Scientist: A histidine sits in a loop beside the strands of Norrin, and a nanobody is modelled against that patch. The Norrin sequence is: MRNHVLAASISVLSLLAIMGDTDSKMDSAFMLDSDPGRCMRHHYVDSISHPLYKCSSKMVLLARCEGHCSQPSRSEPLVSFSTVLKQPFRSTCHCCRPQTSKLKALRLRCSGGMRLTATYRYILSCHCEECSS

The starting nanobody is: QVQLVESGGGLVQPGGSLRLSCAASRSITSFYSVGWYRQAPGKERESVASHLPRDILVYADSVKGRFTISRDNAKNTVYLQMNSLKPEDTAVYYCTTYDQRTGRSSWGQGTQVTVSS

The two are predicted to dock like this:
């Protein structure tokens, strides 16, 4: 049943993309629930050290936003009555970006008794928003 | 080889603020890290603030909470906002870069910051 629905969803998604202008909200809700490649928060481990001091590196659990956004990318001609058309096209796209985050800190102990504090943003949630240029 | 030019230093009273700028001759996004060091007379140079990848910011404990590093990649400029300045902050402040590919660091000429009444 589930595999048949996924195969039908591939064919139905093509058809719904053609007809999608009439029923996009239901498709969006379904795609968000079943789309593992959608814009989401993902965890990974990295280390923090200072390049110019001999410090013990610290392994840190970080988060990043990655995945695609369901909103389409568009480029449309601009119409202008000015004497110069500086931008021939208007473009919109959506980017997977942090929505909420919190500041975290950790201390590094370094040679010579130097004490440094590293601060970084830990991502709590991700969302799609219009890309800024 | 990158050229770094610091500005914004000067004389300020305790509790005052200064903003240092460092203009780089090429894109600062090509470096592993950018940052600020300082050296007071008779002391070794010390790290003040560093901007590492993924917006990891590293501060000496003596300036944490008072100083803020930032950068503007479009202007190839690194900043140090210094608030609540103390006489102990008196030093020559140097802008630095570290290039992971070559293992080399580059330094500006420095800008004097003097905190005294």
């Amino acid at each position: 049943m589930r595999n048949h629905v996924l195969a039908a969803s591939i064919s139905v998604l093509s058809l719904l993309a053609i007809m999608g202008d009439t029923d996009s909200k239901m498709d969006s809700a379904f795609m968000l629930d079943s789309d593992p490649g959608r814009c989401m928060r993902h965890h990974y481990v990295d280390s923090i050290s200072h390049p110019l001091y001999k410090c013990s590196s610290k392994m840190v659990l970080l988060a990043r936003c990655e995945g695609h956004c369901s909103q389409p990318s568009r480029s449309e001609p601009l119409v202008s009555f000015s004497t110069v058309l500086k931008q021939p096209f208007r473009s919109t796209c959506h980017c997977c970006r942090p929505q909420t985050s919190k500041l975290k800190a950790l201390r590094l102990r370094c040679s010579g008794g130097m004490r440094l504090t590293a601060t970084y943003r830990y991502i709590l949630s991700c969302h799609c928003e219009e890309c800024s240029s | 080889q990158v050229q770094l030019v610091e500005s914004g230093g000067g004389l300020v009273q305790p509790g005052g603020s200064l903003r240092l700028s460092c203009a780089a001759s090429r894109s600062i996004t090509s470096f592993y890290s950018v940052g600020w060091y300082r050296q007071a007379p008779g002391k070794e140079r010390e790290s003040v603030a560093s901007h590492l990848p993924r917006d990891i910011l590293v501060y000496a404990d003596s300036v944490k909470g008072r100083f803020t590093i930032s950068r503007d990649n479009a202007k190839n400029t690194v900043y140090l906002q210094m608030n609540s300045l103390k006489p102990e902050d008196t030093a020559v402040y140097y802008c630095t870069t570290y290039d992971q590919r070559t293992g080399r660091s580059s330094w500006g000429q420095g800008t004097q910051v003097t905190v005294s009444s």

How do they meet?

Colleague: Every structure and outcome here comes from prediction, not from measurement. Numbering is sequential along each chain, with no antibody scheme. The binder's Leu57, Tyr59 and Asp61 pair backbone to backbone with Norrin's Thr119, Thr117 and Arg115. Norrin's loop, from His50 to Tyr53, meets tyrosines and serines of the binder.

Scientist: In the first round, would Ser105→Asp in CDR3 make a stronger or a weaker candidate?

Colleague: Neither; it is predicted to be about equivalent. Serine grazes Norrin's Leu52, and aspartate rests against it more fully, but a carboxylate probably has little to offer a hydrocarbon side chain. The starting design remains the incumbent, our best so far.

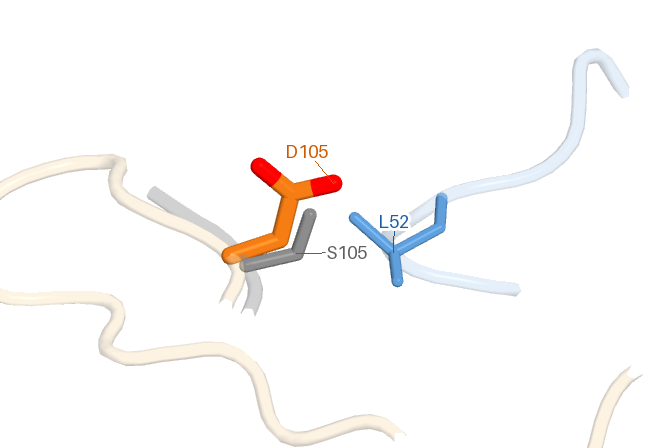
Ser105→Asp beside Norrin's Leu52, with the old side chain gray, the new one orange and target residues blue. In every panel, a dashed line is a polar contact in that particular model; only those that persist from model to model count as bonds in the text.

Scientist: Is Tyr59→Thr in CDR2 favourable or unfavourable for binding?

Colleague: Favourable, by a large predicted margin, and it becomes the incumbent. Both residues make the same backbone hydrogen bond with Norrin's Thr117, while the binder's Leu57 loses a hydrogen bond to Thr119 but keeps its backbone pairing. These contacts don't explain the gain.

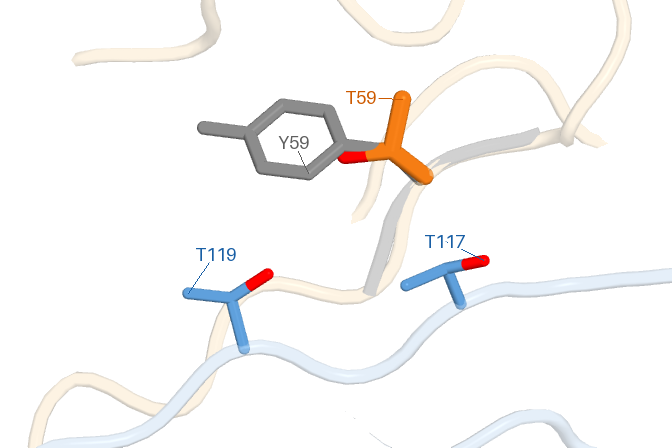
Tyr59→Thr with Norrin's Thr117 and Thr119.

Scientist: Are Ser50→Met and Leu52→Asp together, both in CDR2, harmful or helpful?

Colleague: Neither, by the prediction, so the incumbent stays. Methionine replaces serine's hydrogen bond to Norrin's His50 with packing against His50 and Pro51. The binder's Leu52 only brushes Norrin's Ser49, and aspartate finds no lasting partner. Gains and losses may cancel, here and elsewhere in the interface.

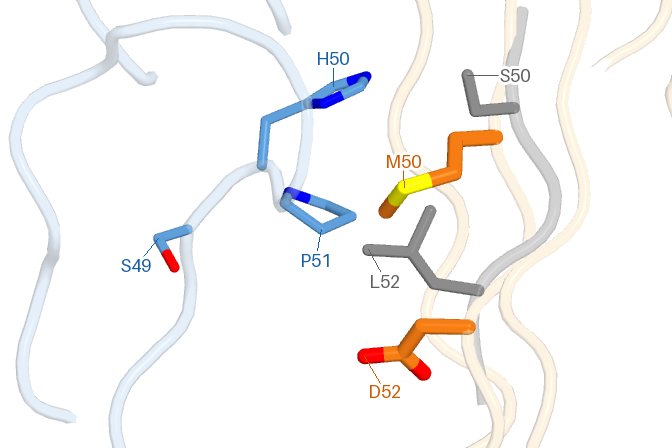
Ser50→Met and Leu52→Asp with Norrin's Ser49, His50 and Pro51.

Scientist: What do Arg54→Lys and Thr59→Tyr, also in CDR2, do to the strength of the complex?

Colleague: They are predicted to weaken it greatly, and are dropped. The incumbent's Arg54 forms a salt bridge with Norrin's Asp46, and its Thr59 pairs with Thr117, but the variant cannot be placed reliably. Restoring tyrosine undoes a large gain, so we can't single out lysine.

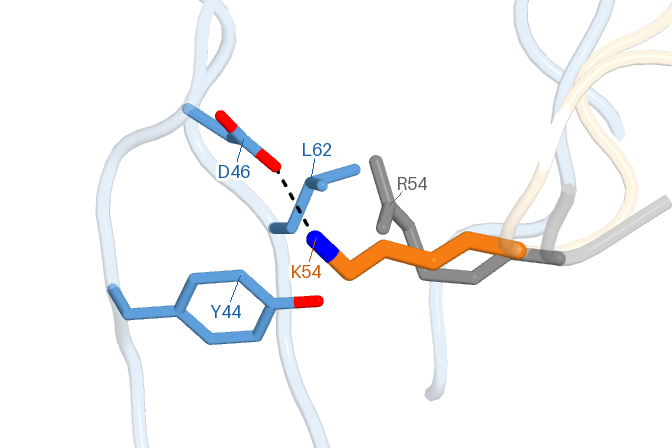
Arg54→Lys with Norrin's Tyr44, Asp46 and Leu62.

Scientist: After Arg54→Met alone, does the binder attach better?

Colleague: No, it is expected to attach far less well. The salt bridge to Norrin's Asp46 disappears, and methionine only skims Tyr44. Since methionine is long but neutral, the likely loss is arginine's charged tip facing an acid. Arg54 stays.

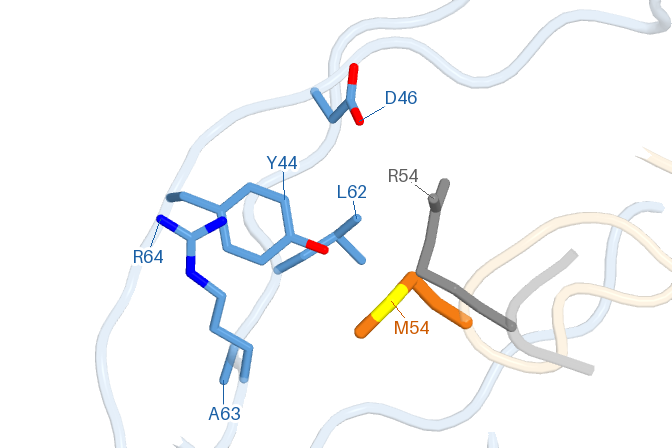
Arg54→Met with Norrin residues including Tyr44, Asp46 and Leu62.

Scientist: True or false: Ile56→Gln in CDR2 would cost some binding.

Colleague: True, and the predicted loss is large. Isoleucine lies against Norrin's Ile48, whereas the glutamine variant has no dependable placement. A polar amide is plausibly a poor partner for that greasy side chain, and Ile56 is kept.

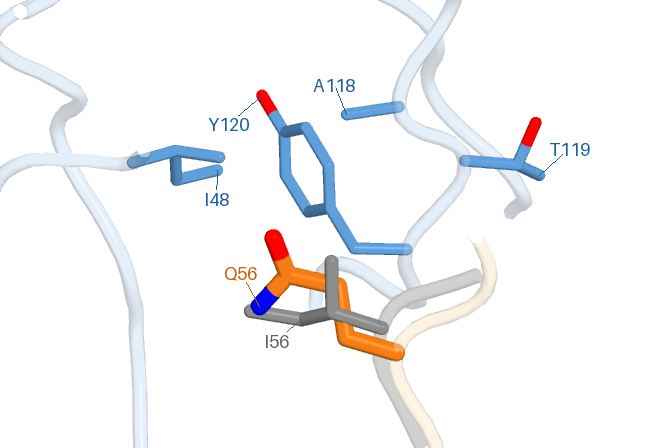
Ile56→Gln laid onto the earlier design's pose, with Norrin's Ile48, Ala118, Thr119 and Tyr120.

Scientist: Would Leu52→Trp with Ile56→Leu be a stronger or a weaker candidate?

Colleague: Much weaker, the prediction suggests, so neither is kept. In the incumbent, these positions graze Norrin's Ser49 and press on Ile48, respectively; the variant's position is too uncertain to read contacts from. Tryptophan may be too bulky, or leucine's branching may fit poorly, but this round can't separate them.

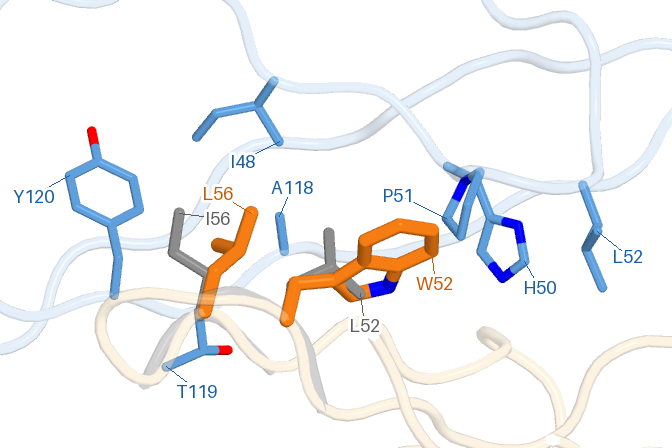
Leu52→Trp and Ile56→Leu laid onto the earlier design's pose, with Norrin residues including Ile48, His50, Pro51 and Tyr120.

Scientist: State whether Leu57→His in CDR2 is favourable or unfavourable.

Colleague: Neither; it looks neutral in the model, and Leu57 stays. Both residues pair with Norrin's Thr119 through the backbone, which probably explains the tolerance. The binder's Arg54 also picks up contact with Norrin's Leu62, without evident benefit.

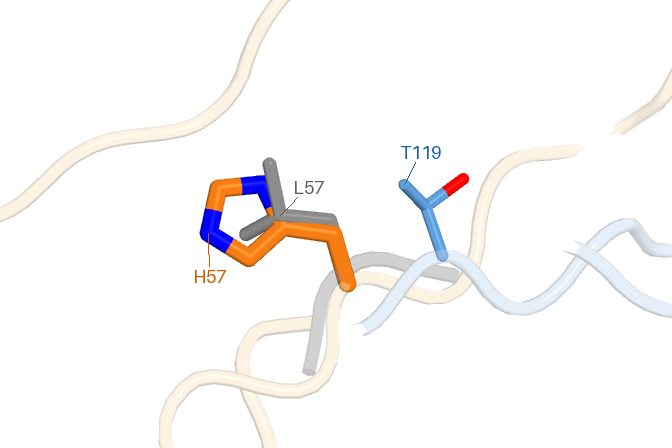
Leu57→His with Norrin's Thr119.

Scientist: Is Ser50→Gly harmful or helpful?

Colleague: Very harmful, as computed, so serine stays. Its hydrogen bond to Norrin's His50 goes, and glycine supplies nothing in return. Methionine, tolerated in the earlier pair, still touches that histidine, so I infer that this position needs a side chain that reaches it. Glycine might also loosen the binder's backbone.

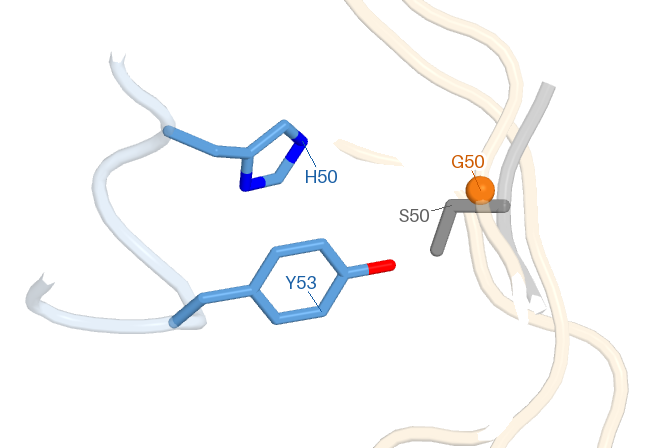
Ser50→Gly with Norrin's His50 and Tyr53.

Scientist: What do Asp55→Gly in CDR2 and Gln100→Tyr in CDR3 do to the complex?

Colleague: They strengthen it in the prediction, and both join the incumbent. Position 55 hardly reaches Norrin's Thr119 before or after. Gln100 has no stable contact, but tyrosine settles against Norrin's Pro51, and aromatic rings generally suit proline. The hydrogen bond to Norrin's Tyr53 from the binder's Ser47 also gives way to one from its Tyr37. Neither mutation can take the credit alone.

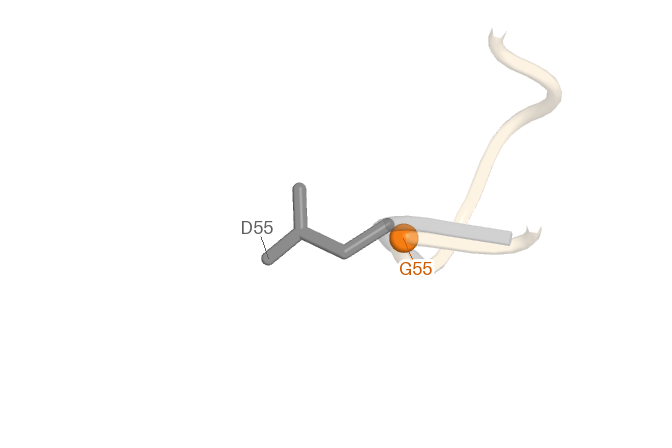
Asp55→Gly, with no Norrin residue close enough to be drawn.

Scientist: After Tyr98→Arg in CDR3, does the binder attach better?

Colleague: No, its modelled attachment is far poorer, and Tyr98 is retained. Tyrosine covers Norrin's Pro51 and Leu52, while arginine offers only a hydrogen bond to the backbone of Pro51. The binder's Tyr100 loses its hold on that proline too. This nonpolar patch appears to prefer a ring to a flexible, charged chain.

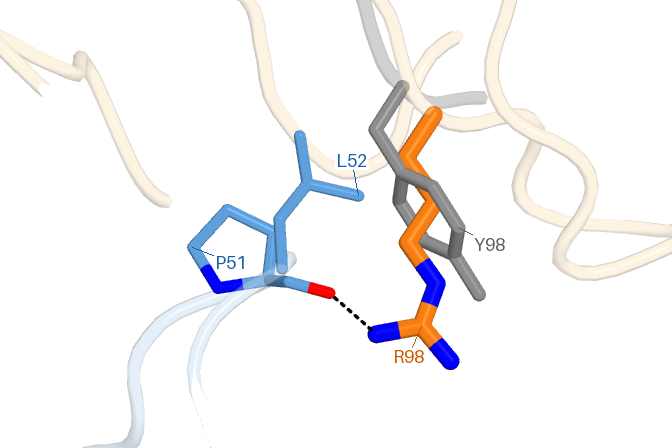
Tyr98→Arg with Norrin's Pro51 and Leu52.

Scientist: True or false: Thr59→Met would cost some binding.

Colleague: False; predicted binding is about the same, and the incumbent stands. The backbone bond to Norrin's Thr117 persists. The binder's Lys64 gains a hydrogen bond to Thr117 but also nears Norrin's Arg107, a like charge. Perhaps the earlier gain at position 59 owes more to removing tyrosine than to adding threonine.

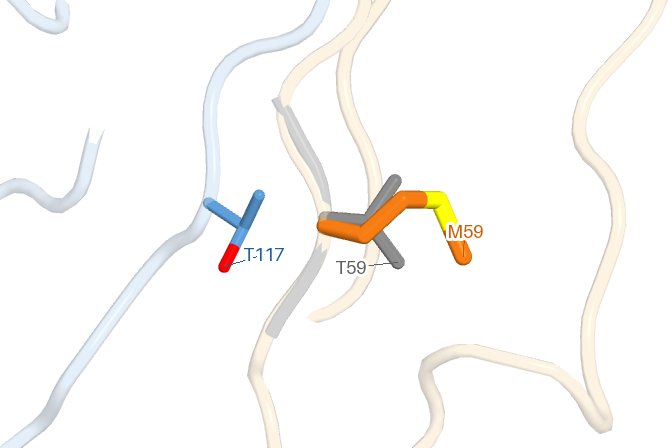
Thr59→Met with Norrin's Thr117.

Scientist: Would Gly55→Asp with Tyr100→Leu be a stronger or a weaker candidate?

Colleague: Weaker, by the prediction, so both are discarded. Aspartate, like glycine, scarcely reaches Norrin, brushing Thr119 and now Tyr120. Leucine loses tyrosine's packing on Pro51, and the binder's Tyr37 loses its bond to Norrin's Tyr53. That supports Gly55 and Tyr100 as a pair, still without separating them.

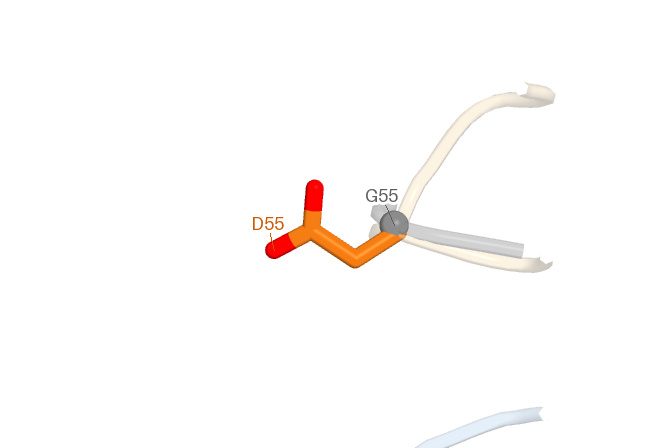
Gly55→Asp, with no Norrin residue near enough to be shown.

Scientist: Is the binder mutation Leu52→Tyr favourable or unfavourable?

Colleague: Strongly unfavourable, as modelled, and leucine stays. In this incumbent it nestles against Norrin's Pro51, whereas with tyrosine no trustworthy arrangement emerges. A large ring may not fit here, which would agree with the tryptophan round.

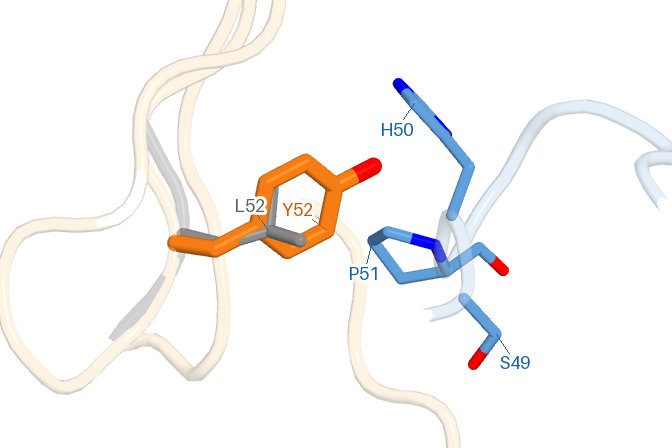
Leu52→Tyr laid onto the earlier design's pose, with Norrin's Ser49, His50 and Pro51.

Scientist: Is Leu52→Ile with Tyr100→Leu harmful or helpful?

Colleague: Harmful, with a large predicted loss, so the incumbent holds. Both original residues lean on Norrin's Pro51, and the variant can't be positioned with confidence. Leu100 also appears in an earlier, milder loss, hinting that isoleucine's branching adds a cost, but neither mutation is isolated.

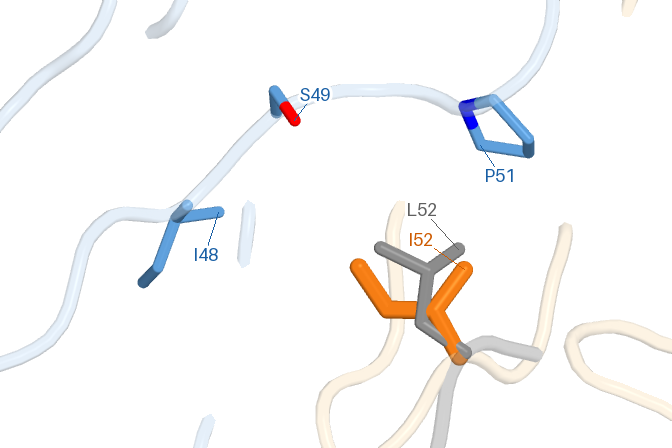
Leu52→Ile with Norrin's Ile48, Ser49 and Pro51.

Scientist: What does Val58→Leu in CDR2 do to the strength of the complex?

Colleague: It is predicted to strengthen it, and is carried forward. Both side chains sit against Norrin's His50, Leu116 and Ala118, between loop and strand. Leucine's extra carbon may fill that space better. The gain comes even though the binder's Ser50 loses its packing on His50 and its Lys64 approaches Norrin's Arg107.

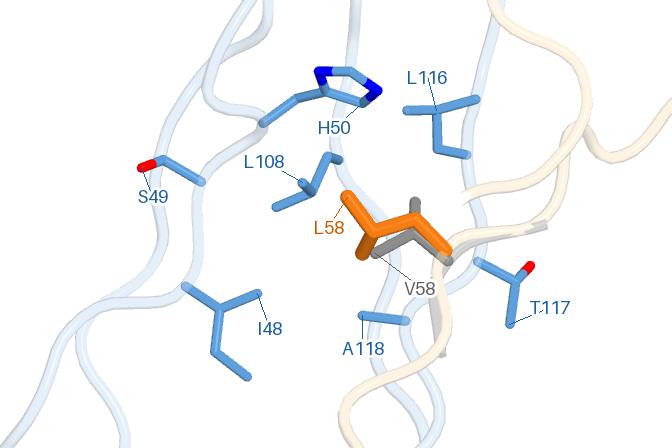
Val58→Leu with Norrin residues including His50, Leu116 and Ala118.

Scientist: After Arg54→Tyr and Thr59→Ile, does the binder attach better?

Colleague: No, it is computed to attach less well, and neither is adopted. Isoleucine keeps the backbone bond to Norrin's Thr117, but tyrosine gives up the Asp46 salt bridge and finds no steady replacement. Given Arg54→Met, I suspect the lost bridge, though isoleucine may contribute.

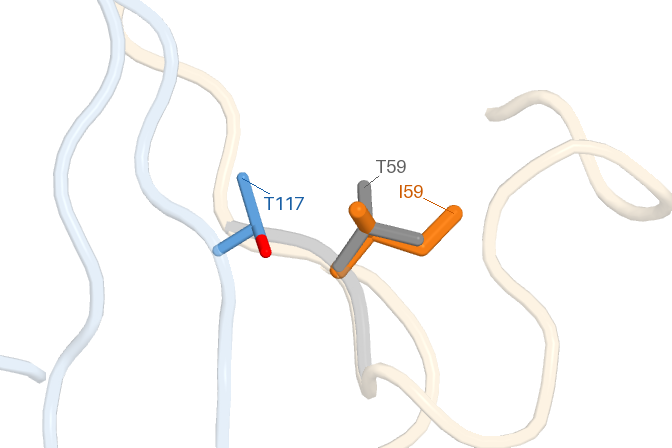
Thr59→Ile with Norrin's Thr117, the old binder laid onto the new pose.

Scientist: True or false: Ser33→Asp in CDR1 would cost some binding.

Colleague: True, binding is lost in the prediction, and Ser33 stays. Serine lightly touches Norrin's Pro51 and aspartate packs against it, while the binder's Arg54 and Ile56 gain contacts with Norrin's Tyr44 and Tyr120. Added contacts don't explain a loss; possibly the carboxylate pays for shedding water beside a nonpolar ring.

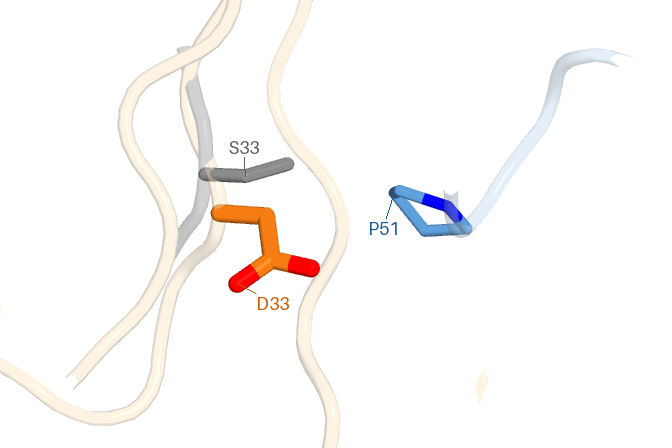
Ser33→Asp with Norrin's Pro51.

Scientist: Which design comes out best overall?

Colleague: The one carrying Asp55→Gly, Val58→Leu, Tyr59→Thr and Gln100→Tyr. It is predicted to bind far better than the start, with a confidently modelled interface. Its sequence is: QVQLVESGGGLVQPGGSLRLSCAASRSITSFYSVGWYRQAPGKERESVASHLPRGILLTADSVKGRFTISRDNAKNTVYLQMNSLKPEDTAVYYCTTYDYRTGRSSWGQGTQVTVSS

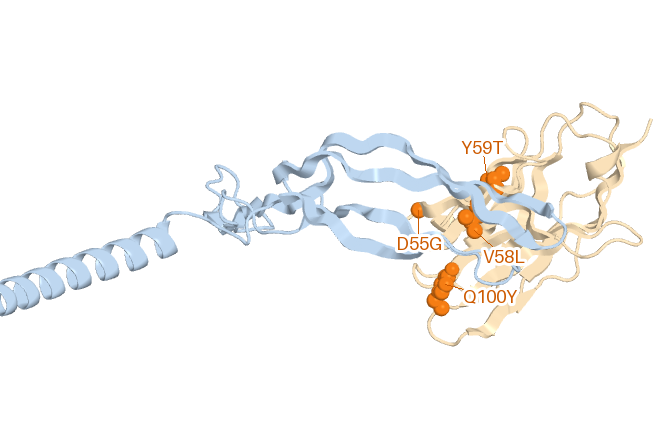
The whole final complex, with Norrin pale blue, the binder pale orange and side chains that differ from the start as orange spheres.

Scientist: So what does Norrin want from a binder?

Colleague: Along its strands, the predictions favour a binder with Arg54 facing Asp46, Ile56 against Ile48, and Leu58 reaching Leu116, Ala118 and the loop's His50. Binder positions 57 and 59 pair through the backbone: leucine or histidine serves at 57, and threonine or methionine at 59. The binder's Asp61 extends that pairing and bridges to Norrin's Arg107, though no mutation tests it.

At Norrin's loop, they favour a side chain at binder position 50 that reaches His50, and the binder's Leu52, Tyr98 and Tyr100 gathered around Pro51, with Gly55 accompanying Tyr100. On the binder, they argue against tyrosine at 52 or 59, glycine at 50, glutamine at 56, losing the arginine at 54, and bringing a charge up to that proline from 33 or 98.